# Designing a nanobody against a DUF3846 domain-containing protein

The target is a DUF3846 domain-containing protein from Ammoniphilus.

Target sequence: MIKIMLKLPGQEQADPREVKSVQDLEKLMEGEFELTEDDQLPGIYILVNEEARGVKAHNFTIQSEGAHDWVYGPSVMLAMQDDQATSLTEQQIEQIHAYFASARMYK

Starting nanobody, numbered sequentially along the chain: EVQLVESGGGLVQTGGSLRLSCTASGSISSFWLMGWYRQVPGTQYELVAGITSNGIKFYEDSVKGRFTISRDNAKNTLYLQMNSLKPEDTGMYYCAGRKAGEDYYSWGQGTQVTVSS

Folding the sequences together gives this model.
């Protein structure tokens, strides 16, 4: 059981969820997924469904190494240690909350 | 169709170690998700550990810190290293995987793990 944050298109904030398996992640993501990161969220991994690109609703924009990209469809944020998916800490949850509060103010 | 064959089960004392192997007849690189499952008699299969094609690992809470899943695509083999074994780890262990874009799992025949006091 690990604690993650789920961000849905059209929602201003990510919601906490608990998952027990990759299958649970796959259901939330509505498909298979890749890992990415955002410069503002060190140590937090962002799951993206690349098959949602241009097909499902725009969710939010990320910035990695100075480049912008768009996340489409549902997106999960989680922590990892030694390639093992792990629970987000309370500090990381607060960082995610602040991240989406800031992003929505300018759009 | 890819066939999965488990090996490495056996009888071991509490605190001992076993390494399970799951060898595929074809390439495991086509599997999005692979994992080890164990059966509690009279109930559903329980996921013990899972690994995605991009290397994300999940463990059942009761095995975290004791078991390690890994896959070697070059050898078409999935592994489960089981350390600090307990009697409650006793069961039939199955290797299973699902290819990208499919709804069906491929299952092995299982290997018995028995942990004695």
């Amino acid at each position: 059981m690990i604690k993650i944050m789920l961000k849905l298109p059209g929602q201003e904030q990510a919601d906490p969820r608990e998952v027990k398996s990759v299958q649970d992640l796959e259901k939330l993501m509505e498909g298979e997924f890749e890992l990415t990161e955002d410069d503002q969220l060190p140590g937090i991994y962002i799951l993206v469904n690349e098959e949602a690109r241009g097909v499902k609703a725009h969710n939010f924009t990320i910035q990695s190494e100075g480049a912008h990209d768009w996340v489409y469809g549902p997106s999960v944020m989680l922590a990892m240690q030694d390639d093992q998916a792990t629970s987000l800490t309370e500090q990381q949850i607060e960082q995610i909350h602040a991240y989406f509060a800031s992003a929505r103010m300018y759009k | 169709e890819v066939q999965l064959v488990e090996s490495g089960g056996g009888l071991v004392q509490t605190g001992g170690s076993l390494r399970l192997s799951c060898t595929a007849s074809g390439s495991i690189s086509s599997f999005w998700l692979m994992g080890w499952y164990r059966q509690v008699p009279g109930t559903q299969y329980e996921l013990v550990a899972g690994i995605t094609s991009n290397g994300i690992k999940f463990y059942e809470d009761s095995v975290k810190g004791r078991f390690t899943i890994s896959r070697d695509n070059a050898k078409n083999t999935l592994y489960l290293q089981m350390n600090s074994l307990k009697p409650e780890d006793t069961g039939m262990y199955y290797c299973a995987g699902r290819k990208a874009g499919e709804d069906y799992y491929s299952w092995g025949q299982g290997t018995q793990v028995t942990v004695s006091s």

All structures and binding effects here, however plausible, are computed rather than measured.

## G55A

Binder G55, in CDR2, only grazes target D83. G55A likely disfavors complex formation, so the starting sequence remains the working design. Alanine adds no real contact, and binder T52 loses its packing on target V22. The loop may need glycine's backbone freedom.

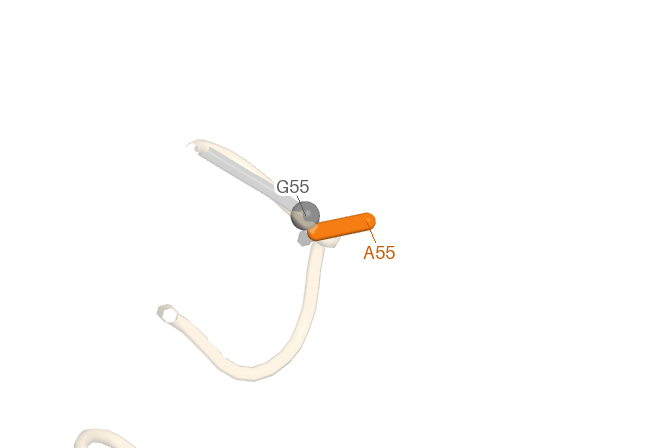
G55A, with the old residue gray and the new one orange; target residues are blue in close-ups, but none is near enough to appear here. Here and below, any dashes link polar atoms that lie close in one sampled model; the text follows the consensus of the predictions, so the two can differ.

## F58T

Binder F58, also in CDR2, lies against target I2, V19, K20, S21 and A85. The F58T change greatly increases predicted affinity, and this becomes the working design.

Threonine packs on target I2, S21 and V22 and hydrogen-bonds to the V22 backbone. Binder T52 now reaches target F33, and binder K57 forms a salt bridge with target D83, while binder Y37, L47 and G101 lose contacts. A small hydroxyl-bearing side chain probably lets CDR2 settle more snugly than the ring allows.

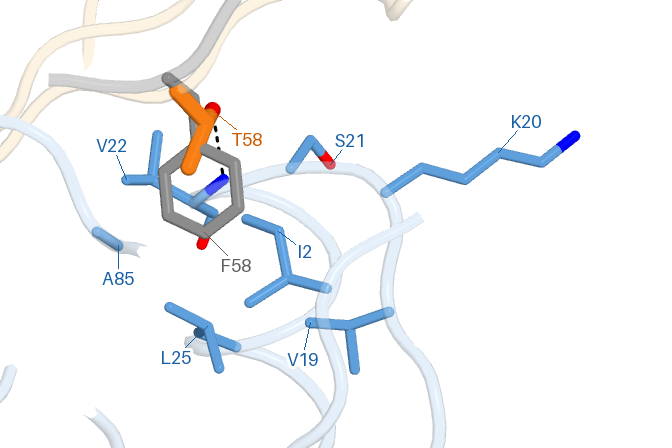
F58T with target I2, V19, K20, S21, V22, L25 and A85.

## Y59L

Binder Y59, in CDR2, rests on target Q84. Y59L is expected to leave binding about as it is and is not kept. Leucine also packs on Q84, suggesting that the ring is dispensable. The salt bridge from binder K57 disappears at no apparent cost.

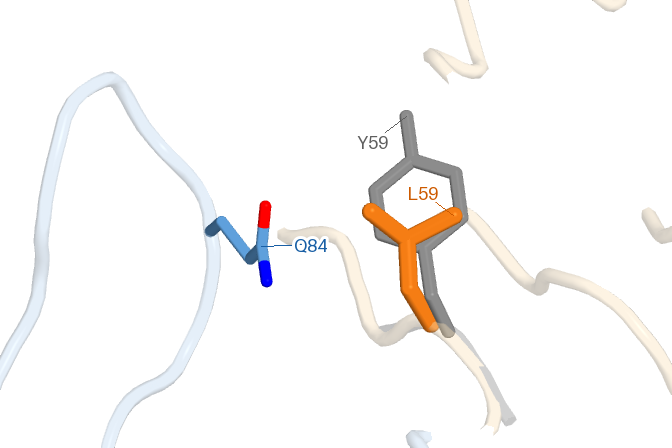
Y59L beside target Q84.

## T52K

Binder T52, in CDR2, contacts the hydrophobic target residues V22 and F33. For T52K, the prediction is much weaker binding than the working design. The variant cannot be placed reliably on the target, so its contacts are unknown. A long, charged lysine plausibly fits poorly in this close, nonpolar space.

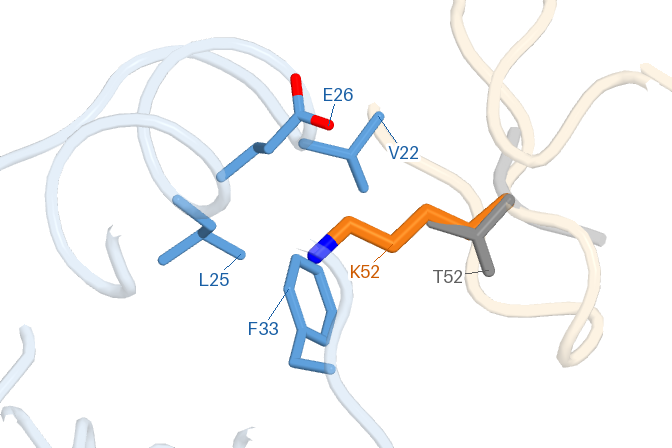
T52K laid onto the earlier design's pose, with target V22, L25, E26 and F33.

## T52S

Serine removes a methyl group from the same threonine, which packs on target V22 and F33. In silico, the T52S variant's affinity declines, and threonine stays. Serine hardly reaches V22 and loses F33, although binder I56 picks up V22. With the lysine result, this suggests a site that needs a compact side chain with some nonpolar bulk.

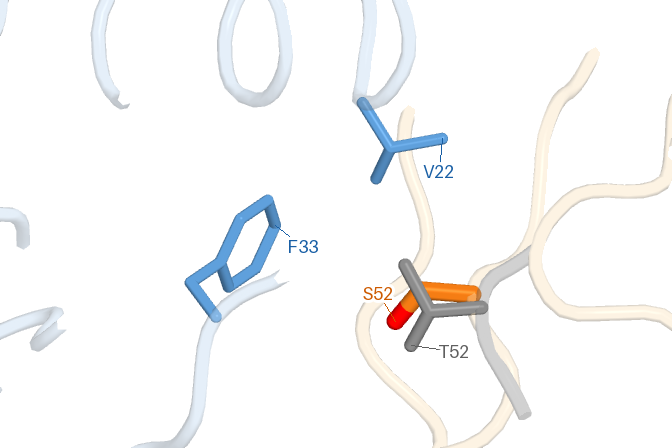
T52S with target V22 and F33.

## Y59H

Histidine replaces the binder tyrosine lying against target Q84. Under Y59H, modelled binding is essentially unaffected, and the working design stands. Histidine hydrogen-bonds to Q84, and binder K57 gains packing there while losing its salt bridge. Packing and hydrogen bonding seem to serve position 59 about equally well.

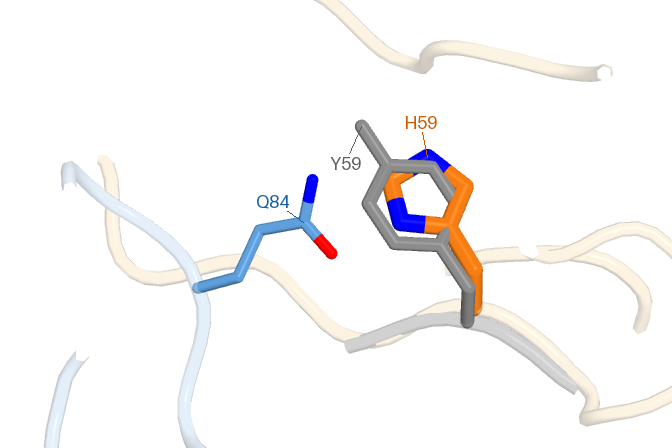
Y59H beside target Q84.

## I56L

Binder I56, in CDR2, covers a hydrophobic patch formed by target F33, L35 and M80. I56L likely leaves complex formation about the same and is not carried forward. Leucine keeps target F33 and M80 and trades L35 for V22 and A85. Either aliphatic shape appears to fill the patch adequately.

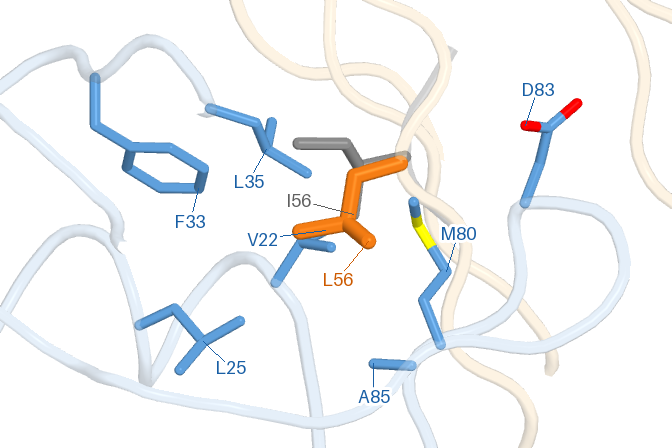
I56L with target V22, L25, F33, L35, M80, D83 and A85.

## G50Y

Binder G50, in CDR2, makes only glancing contact with target V22 and Q23. The G50Y change sharply decreases computed affinity, so glycine stays.

Tyrosine packs on both residues and hydrogen-bonds to Q23, and binder N54, G101 and Y105 gain hydrogen bonds. However, binder L33 loses target Q23, binder T52 loses target F33, and the K57 salt bridge goes. The ring may wedge the surfaces out of their preferred fit, a cost that extra hydrogen bonds need not repay.

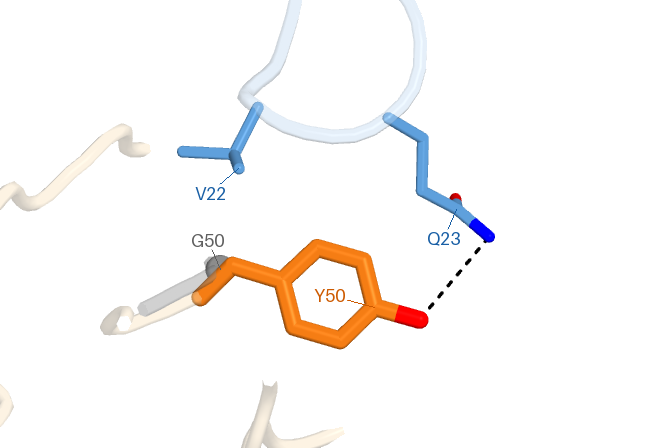
G50Y with target V22 and Q23.

## R98E

Binder R98, in CDR3, forms a salt bridge with target E26. R98E is expected to leave binding roughly unchanged, and arginine is retained. Glutamate puts a like charge near E26, and binder W32 loses its hydrogen bond to that residue. The contacts do not explain this tolerance, but it suggests that the bridge contributes little.

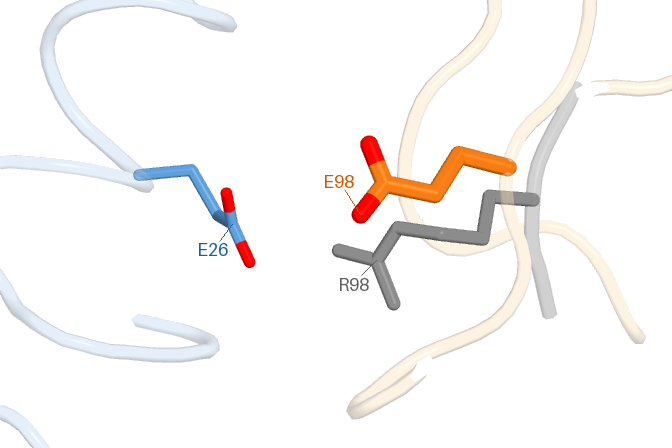
R98E beside target E26.

## Y59R

Arginine now takes the place of the binder tyrosine that packs on target Q84. The prediction for Y59R is far weaker binding, and the mutation is dropped. No dependable bound structure emerges. Since leucine and histidine are tolerated, arginine's length or positive charge is a likelier cause than the loss of tyrosine.

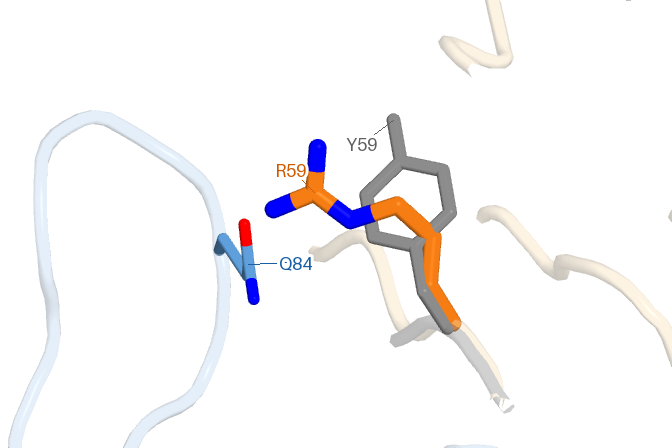
Y59R laid onto the earlier design's pose, beside target Q84.

## W32F

Binder W32, in CDR1, packs on target E26, E32 and F33 and hydrogen-bonds to E26. In silico, the W32F variant's affinity improves, and it becomes the working design, now carrying F58T and W32F.

Phenylalanine keeps all three packing partners without the hydrogen bond. The smaller ring may sit more comfortably, though the contacts alone do not explain the gain.

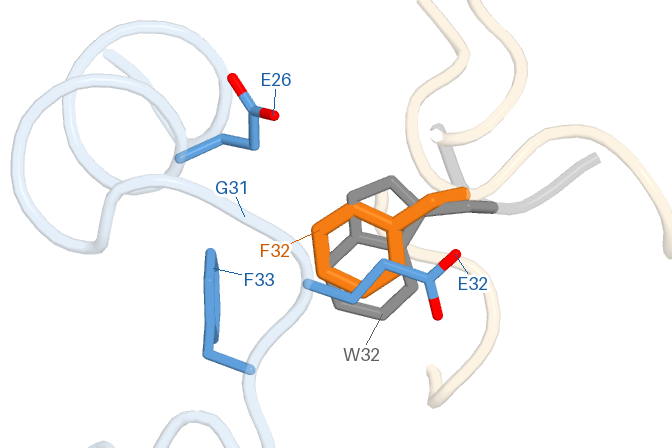
W32F with target E26, G31, E32 and F33.

## L33F

Binder L33, in CDR1, sits against V22, Q23 and E26 on a target helix. Under L33F, predicted binding is much worse, so leucine stays. The ring keeps V22 and Q23 but loses E26. Binder L47 also loses target Q23, while binder Y105 gains a hydrogen bond to it. Phenylalanine is probably too bulky or rigid to lie well against this helix.

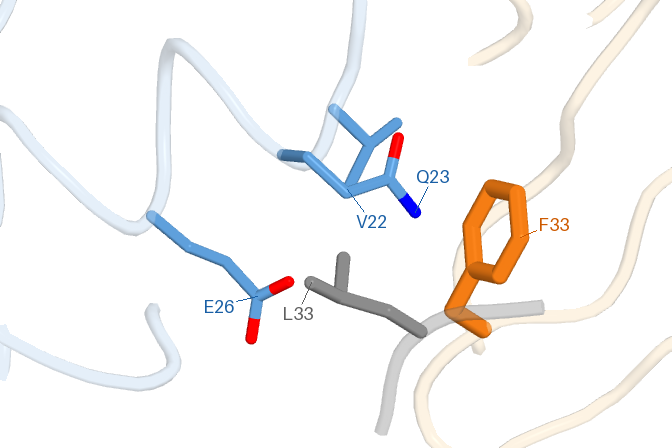
L33F with target V22, Q23 and E26.

## F32E

Binder F32 lies across target E26, E32 and F33. F32E likely disfavors complex formation strongly and is discarded. The new glutamate sits near both target glutamates and packs only on target E32. Binder S53 gains a hydrogen bond to that residue, while binder A100 loses contact with it. Charge repulsion and lost aromatic packing probably both contribute.

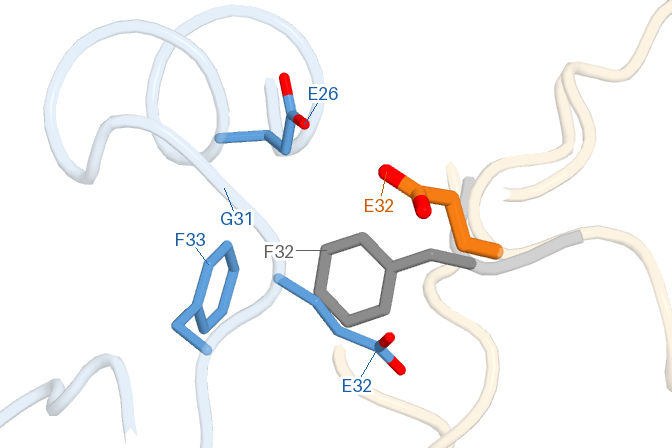
Binder F32E with target E26, G31, E32 and F33.

## A100R

Binder A100, in CDR3, touches target E32. The A100R change does not appreciably alter predicted affinity and is not adopted. Arginine keeps the packing and adds a salt bridge to E32. Ion pairs on a protein surface often gain little because water competes for both charges, which may apply here.

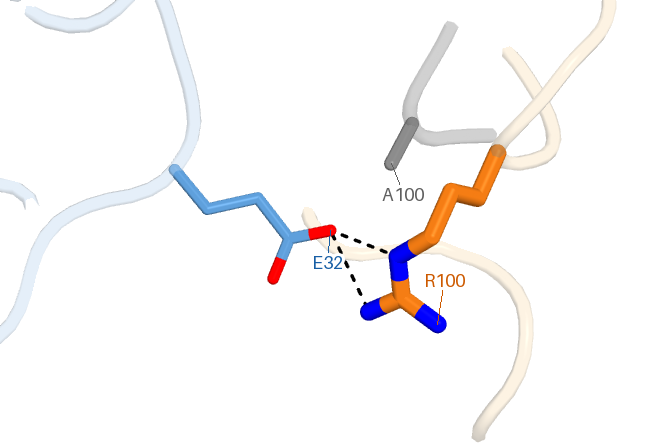
A100R beside target E32.

## G35S

Binder G35, in CDR1, just brushes target Q23. G35S is expected to weaken binding, so glycine stays. Serine hydrogen-bonds to Q23, and the contacts show no loss to explain the decline. There may be too little room for even a small side chain.

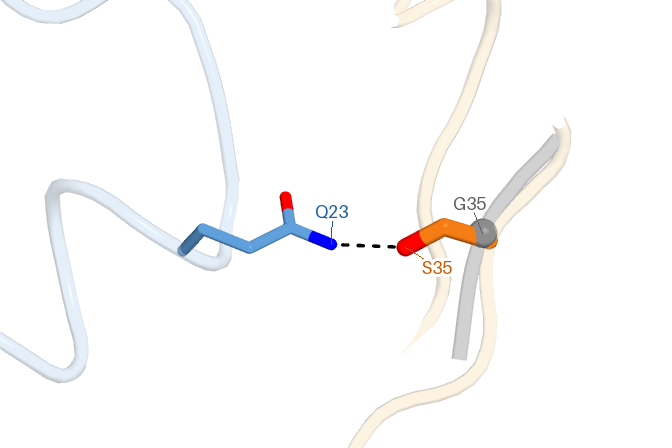
G35S beside target Q23.

## A100S

Serine adds a hydroxyl to the binder alanine that touches target E32. A100S is predicted to bind about as well as the working design, which stays unchanged. Serine hydrogen-bonds to E32, but as with arginine, a polar contact here seems to add little.

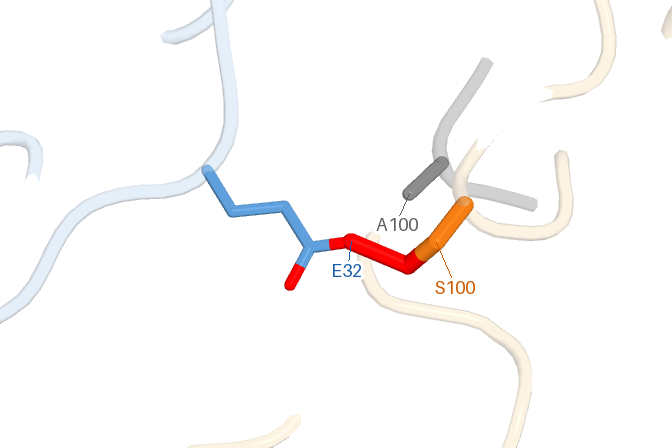
A100S beside target E32.

## I56Y

In the working design, binder I56 packs on target V22, F33, L35 and M80. In silico, the I56Y variant's affinity declines, and isoleucine stays. Tyrosine keeps three of these partners but loses V22, and binder K57 no longer packs on target D83. Given leucine's tolerance, the patch seems to suit a medium aliphatic side chain better than a large ring with a polar tip.

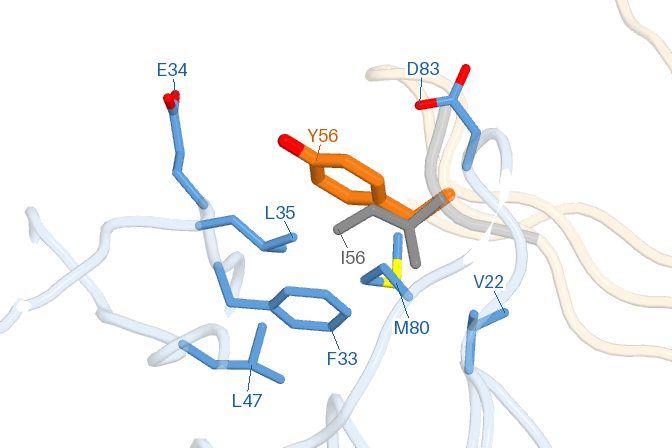
I56Y with target V22, F33, E34, L35, L47, M80 and D83.

## The resulting design

The best design overall carries F58T and W32F. It is predicted to bind far better than the starting nanobody, and its interface is modelled with confidence.

Sequence: EVQLVESGGGLVQTGGSLRLSCTASGSISSFFLMGWYRQVPGTQYELVAGITSNGIKTYEDSVKGRFTISRDNAKNTLYLQMNSLKPEDTGMYYCAGRKAGEDYYSWGQGTQVTVSS

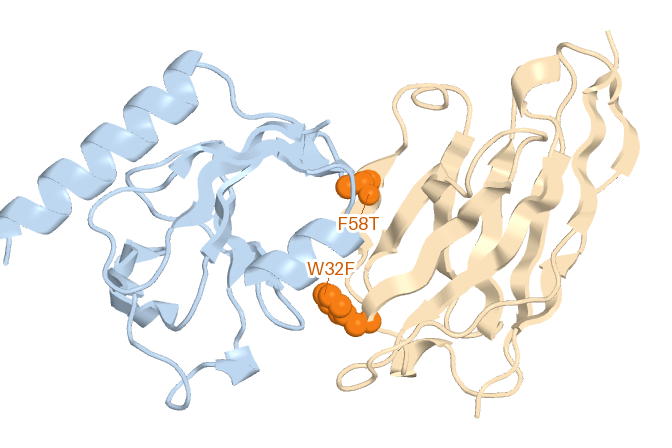
The whole final complex, with the target pale blue, the binder pale orange and the side chains that differ from the start as orange spheres.

## What this target wants from a binder

The predictions favor a close fit to the target's V22, Q23 and E26 helix and its F33, L35 and M80 patch. CDR2 supplies much of this fit: threonine at 58 to bond with the target V22 backbone, threonine at 52 for compact packing, and isoleucine or leucine at 56. Binder N54 bonds to the backbone of target F33, and the K57 backbone pairs with target D83 and A85, though neither position is tested by mutation. In CDR1, the predictions favor phenylalanine over tryptophan at 32 and leucine over phenylalanine at 33.

Binder positions 98 and 100 tolerate the changes tried, and their salt bridges appear to matter little. Position 59 accepts tyrosine, leucine or histidine. The predictions argue against replacing the binder's glycines at 35, 50 and 55, putting large rings at 33, 56 or 58, shrinking 52 to serine, or introducing lysine at 52, arginine at 59 or glutamate at 32.